# Binder design against a CheW-like protein

The target was the CheW-like domain-containing protein from Neptunomonas.

Target sequence: MNCILVEVFGVRVALPFEAIEGAISLNSVTMQLDNEHAWVLGSFGSSVAYTRIVDTAGWIMPHKYDAERSSYKEVVILKGRRWALSCDELLQSVHIPMHEINWNSDKTNRPWLMGTYMKEKCAILDIPTLIGEFEEALNL

Starting binder: MPPRFRIEVETRDGERAVHDAATAAELREVVEALEETYDRPSEVRLRLSVVRDFVAVIKFFGRRLRDDGFRVEYA

Every structure and binding outcome described here was predicted by computation rather than measured.

Design 1. Relative to the starting binder, D53S+F60H+R63H+E73R was predicted to favor complex formation greatly. In the binder's loop, Ser53 gave up the salt bridge from Asp53 to target Lys73, but kept the backbone pairing with target Tyr72 and added a hydrogen bond to that residue's backbone. On helix 2, His60 still lay against target Ala67 and Glu68, and His63 against Ala38, while position 73 only grazed target Asn35. No single change could be credited, and all four were carried forward.

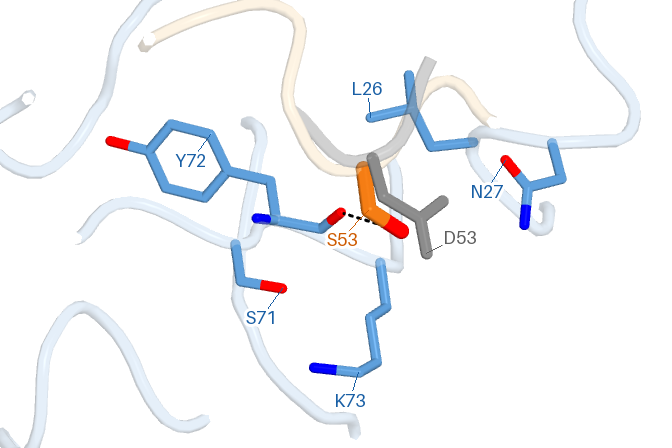
D53S near target Asn27, Ser71, Tyr72 and Lys73, with the old side chain gray, the new one orange and target residues blue. Throughout, dashed lines are the polar contacts of just the one model drawn; some don't hold up in repeat predictions, and the text doesn't count them.

Design 2. When A24G+A56E+K59P+H63R was made, predicted recognition of the target deteriorated sharply, and no reliable complex emerged. Binder Lys59, on helix 2, had hydrogen-bonded to the backbone of target Asp34, His37 and Val40. Proline cannot supply those bonds and disrupts helices, while Glu56 put a charge where alanine had met target Tyr72. Either could have contributed, and the set was dropped.

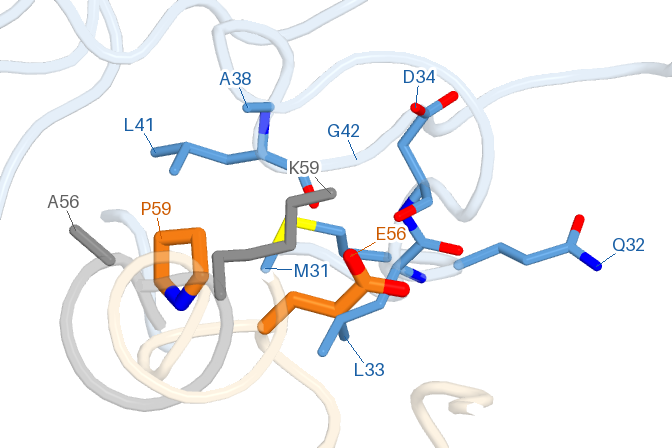
K59P and A56E laid onto the earlier pose, near target Leu33, Asp34, Ala38 and Leu41.

Design 3. Y74M probably gave a much worse binder than the best design so far, since the prediction found no dependable placement. Tyr74, on the binder's strand 4, had rested against target Leu33, Asp34 and Asn35. A flexible methionine may have covered that stretch less well than the broad ring in this sequence. Tyrosine stayed.

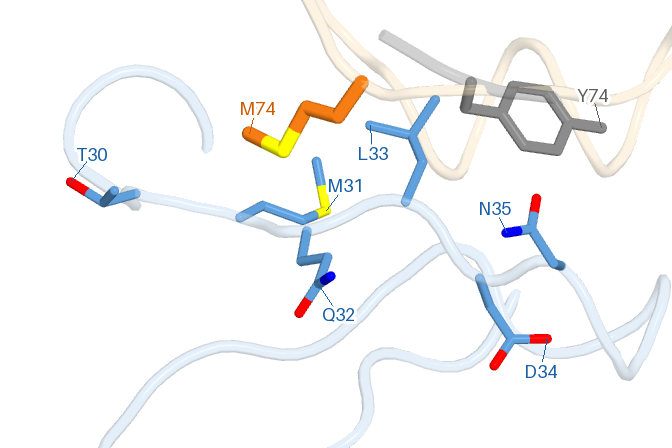
Y74M laid onto the earlier pose, beside target Leu33, Asp34 and Asn35.

Design 4. Put simply, S53L+F54Q+V57L+F61Q was expected to make the binder stick far less tightly, and its position became uncertain. Leu53 removed a hydroxyl beside target Tyr72, and Gln54 replaced a ring that had skimmed target Ser70 and Ser71. On helix 2, binder Val57 and Phe61 had both leaned on target Glu68. Reshaping them together may have spoiled that fit, and nothing was kept.

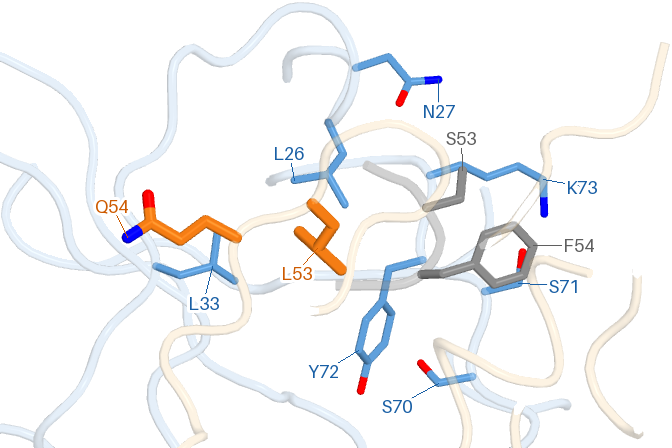
S53L and F54Q laid onto the earlier pose, near target Ser70, Ser71, Tyr72 and Lys73.

Design 5. Compared with the best design so far, A24F seemed to disfavor complex formation strongly, leaving no credible modelled pose. Ala24, on binder helix 1, had made only glancing contact with target Glu68, so lost contacts did not explain the result. The large ring may have crowded the target or the binder's own fold. Alanine was retained.

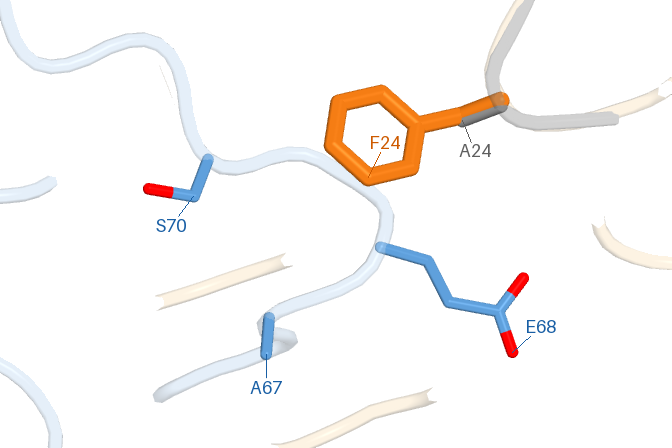
A24F laid onto the earlier pose, near target Ala67, Glu68 and Ser70.

Design 6. With R28K+V55F+A56K+F61M, computed recognition fell steeply and the binder had no well-defined position. Arg28, on binder helix 1, had formed a salt bridge with target Glu68, and lysine kept the charge with a shorter reach. Binder Val55 had nestled among target Met31, Leu33 and Leu41, with Ala56 against Tyr72. Bulkier side chains there plausibly held helix 2 away from the surface, and the set was discarded.

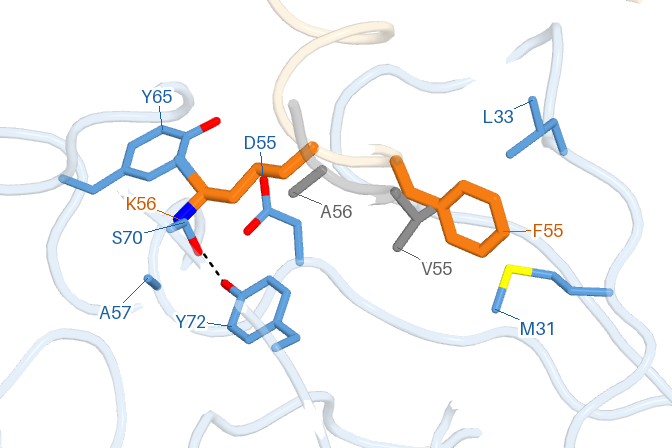
A56K and V55F, with target Met31, Leu33, Asp55 and Tyr72.

Design 7. V51P+K59L+H60D+H63R was predicted to be a far poorer binder, without a trustworthy pose. Leucine at binder position 59 could still offer a nonpolar surface to target Leu41, but had no amino group for the nearby backbone carbonyls. Binder Asp60 also brought a negative charge toward target Glu68. Both were plausible costs, inseparable from the other changes, and none was adopted.

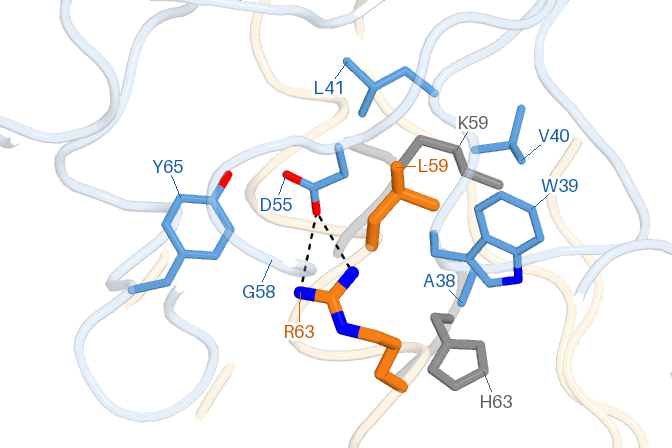
K59L and H63R, with target Ala38, Trp39, Val40 and Leu41.

Design 8. V57I+F61R left the binder sticking much less tightly in the prediction, which settled on no convincing complex. Binder Val57 had touched target Glu68 and Ser70, and Phe61 had also lain against Glu68. Arginine might have paired with that glutamate, but this patch may instead have depended on close packing by a ring and a small branched side chain. Both original residues remained.

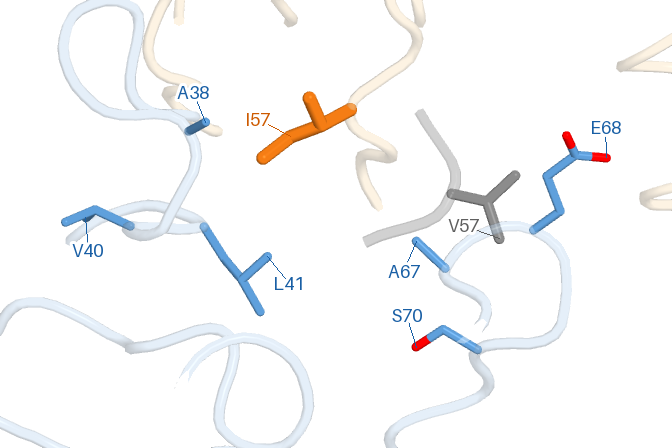
V57I laid onto the earlier pose, near target Ala67, Glu68 and Ser70.

Design 9. Against the best design so far, R52L+Y74F appeared to hinder complex formation severely, and the modelled binder took a different pose. Arg52, in the binder's loop, had contacted target Leu26, Asn27 and Met31, whereas Leu52 made no lasting contact. Binder Phe74 left the Leu33 to Asn35 stretch of the target to pack against Met31 and pair with its backbone. Removing polar groups may have let the binder slip, and the pair was rejected.

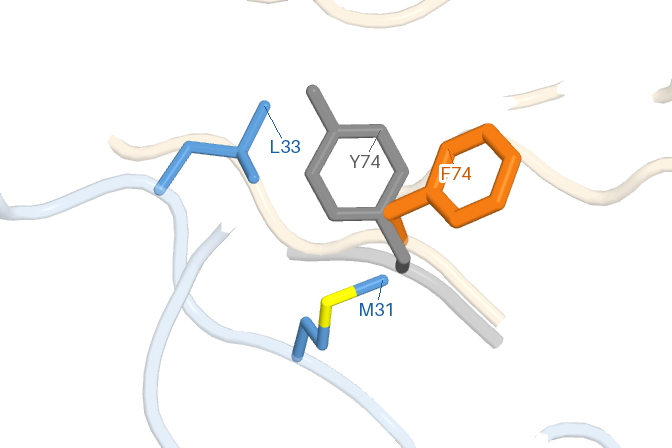
Y74F near target Met31 and Leu33, with the old binder laid onto the new pose.

Design 10. Once A24S+H60P was introduced, predicted recognition worsened greatly and no firm pose remained. Binder Ala24 had been marginal to the interface, but His60 had sat against target Ala67 and Glu68. Proline there probably distorted helix 2, although the earlier result at position 24 meant that serine could not be assumed harmless. Neither was kept.

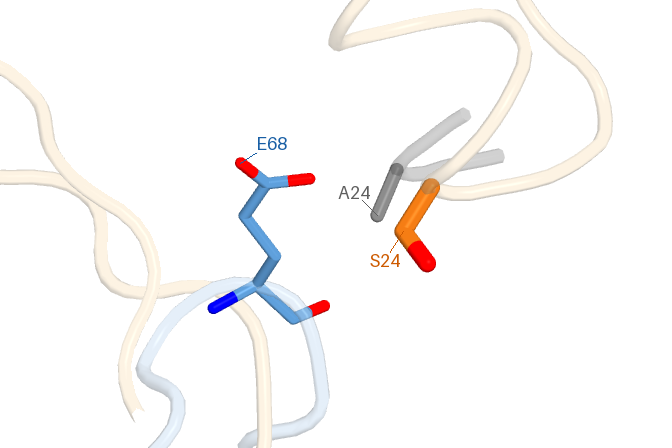
A24S laid onto the earlier pose, near target Glu68.

Design 11. S53E+K59V was likely a much weaker binder, as the computation could not place it with confidence. Glu53 replaced the binder serine that had bonded to the backbone of target Tyr72. Val59, like proline and leucine before it, could not donate side-chain hydrogen bonds to target Asp34, His37 and Val40. The pair was set aside.

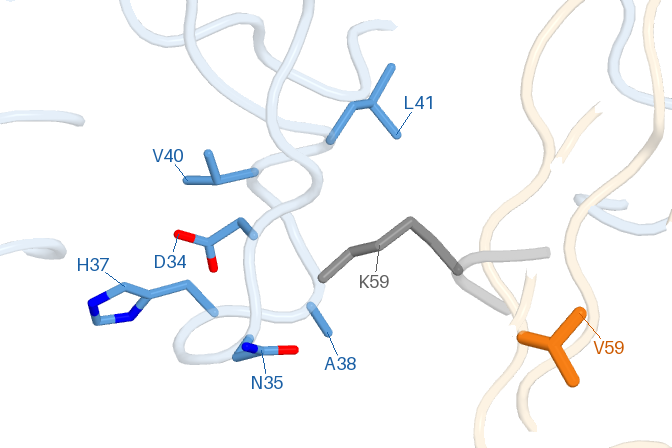
K59V laid onto the earlier pose, near target Asp34, His37, Val40 and Leu41.

Design 12. In plain terms, S53E+R71T was predicted to make the binder stick more tightly. Binder Glu53 kept the backbone pairing with target Tyr72, and exchanged serine's extra bond for a hydrogen bond to target Ser71 and packing against Ser71 and Lys73. Binder position 71 made no sustained contact before or after, and His60 lost touch with target Glu68. Glutamate's reach may have helped, though its effect was not isolated; its acceptance here pointed toward K59V as the problem in design 11. Both changes were carried forward.

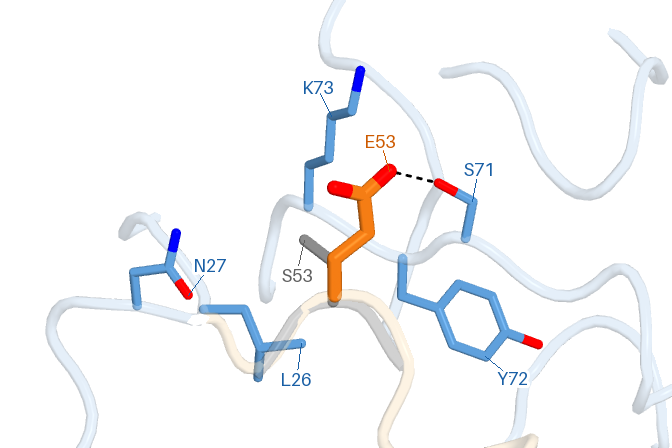
S53E beside target Ser71, Tyr72 and Lys73.

Design 13. Relative to the new best design so far, R28K+R52Y+V55I+H60I seemed heavily to disfavor the complex, for which no reliable model was obtained. The changes disturbed binder contacts across the site: Arg28 with target Glu68, Arg52 with Leu26 and Asn27, Val55 with Leu33 and Leu41, and His60 with Ala67. The cause could not be singled out, and all were dropped.

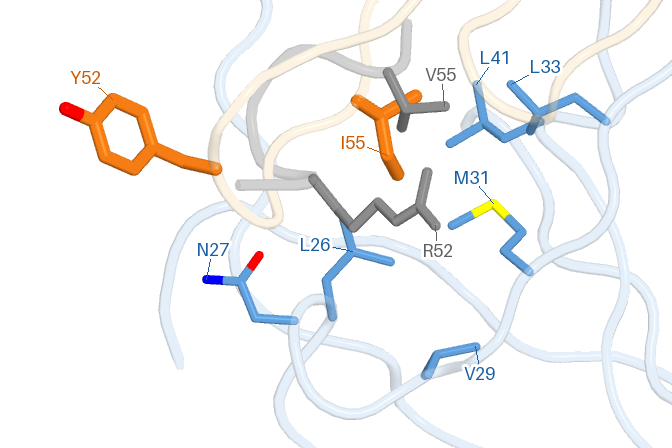
V55I and R52Y laid onto the earlier pose, near target Leu26, Asn27, Leu33 and Leu41.

Design 14. When F61N+Y74R was made, expected recognition declined drastically, with no secure pose. Binder Phe61 had covered target Glu68, while Tyr74 had packed along target Leu33 to Asn35 and by then also hydrogen-bonded to Asn35. Exchanging both rings for strongly polar side chains probably sacrificed useful packing. The pair was not retained.

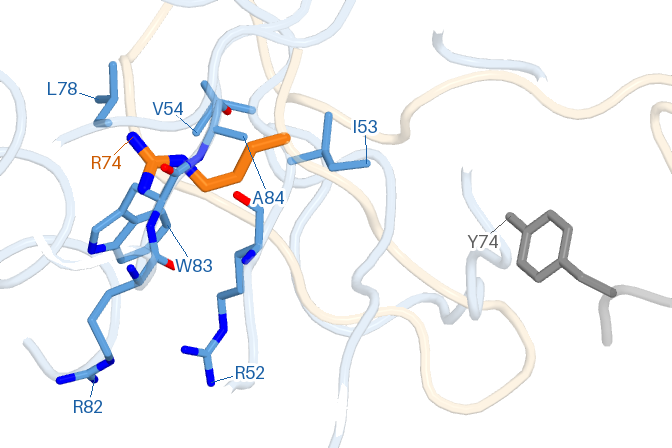
Y74R laid onto the earlier pose, with target Arg52, Val54, Leu78 and Trp83.

Design 15. Y74M, now made in the binder carrying Glu53 and Thr71, gave what was predicted to be a better binder. Met74 packed against target Leu33 and Asn35 and hydrogen-bonded to Asn35 through its own backbone. Elsewhere, binder Phe54 gained contact with target Ser71, Lys59 with Ala38 and His60 with Glu68, while Arg52 lost its bond to Asn27. Methionine may have let the interface settle differently, but the contacts did not explain the reversal from design 3. The effect evidently depended on the surrounding sequence, and this time the change was kept.

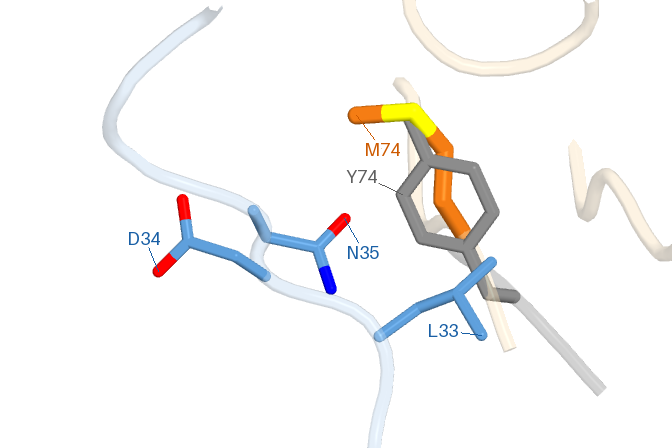
Y74M beside target Leu33, Asp34 and Asn35.

Design 16. Simply stated, R52Q+I58D was computed to loosen binding greatly, leaving the pose unresolved. Binder Arg52 had been hydrogen-bonding to the backbone of target Met31 and lying against Met31 and Leu33, which the shorter glutamine might not reach. Binder Ile58 had only brushed target Leu33, so aspartate there may instead have destabilized the binder's fold. Neither change was adopted.

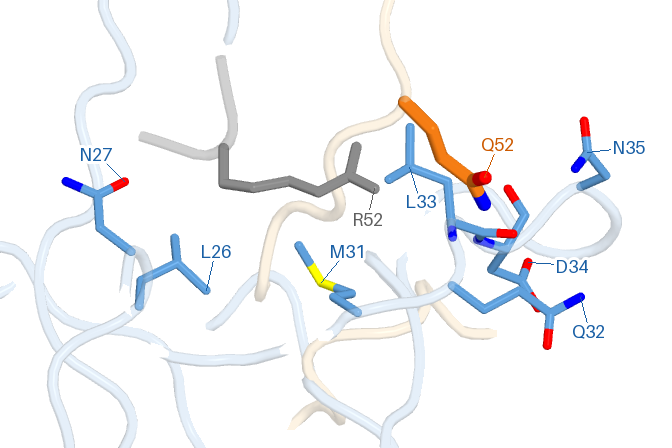
R52Q laid onto the earlier pose, near target Asn27, Met31 and Leu33.

Design 17. Compared with the best design so far, H63R was predicted to disfavor complex formation. Binder His63 had packed against target Ala38, which arginine scarcely reached, and binder Arg66 lost its hydrogen bond to the backbone of target Asn35. The compact ring seemed to suit this spot better than a long, charged chain. Histidine stayed.

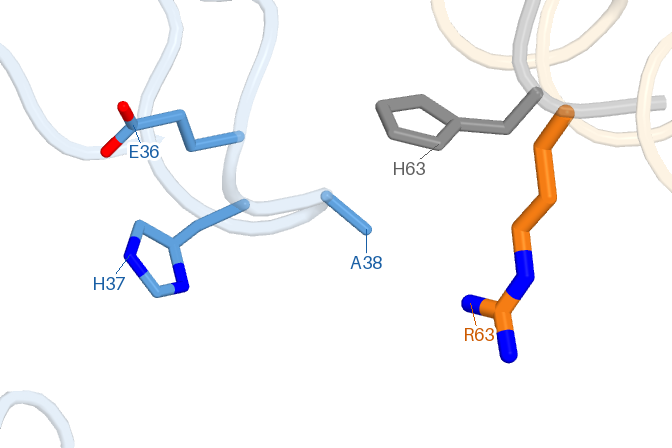
H63R beside target Glu36, His37 and Ala38.

The best design overall was design 15, which carried D53E+F60H+R63H+R71T+E73R+Y74M. It had a confidently modelled interface and was predicted to bind far better than the starting binder.

Final binder: MPPRFRIEVETRDGERAVHDAATAAELREVVEALEETYDRPSEVRLRLSVVREFVAVIKHFGHRLRDDGFTVRMA

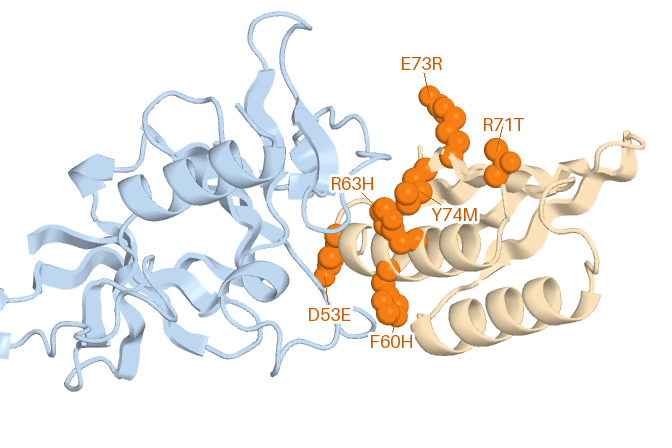
The final complex, with the target pale blue, the binder pale orange and side chains differing from the start as orange spheres.

The predictions favored an interface built around binder helix 2. Lys59 offered an amino group to the target backbone at Asp34, His37 and Val40, and a salt bridge to Asp34. Small nonpolar residues suited the close approaches: Val55 against target Met31, Leu33 and Leu41, Ala56 against Tyr72, and Val57 against Glu68 and Ser70. Around target Glu68, the favored binder had rings at 60 and 61 and a salt bridge from Arg28. Histidine at 63 was preferred to arginine beside target Ala38.

At the edges, the predictions favored binder Arg52 reaching target Met31, Glu53 lying along Ser71 to Lys73, and Arg66 bonding to Asn35. Position 74 called for a largely nonpolar side chain against target Leu33 and Asn35, with methionine preferred only once Glu53 and Thr71 were present.

The predictions argued against bulk at binder position 24, proline in helix 2, larger residues at 55 to 57, and replacing Arg28, Arg52, Lys59 or Phe61. Apart from position 24, these cautions came from combined changes and were less certain for any one residue.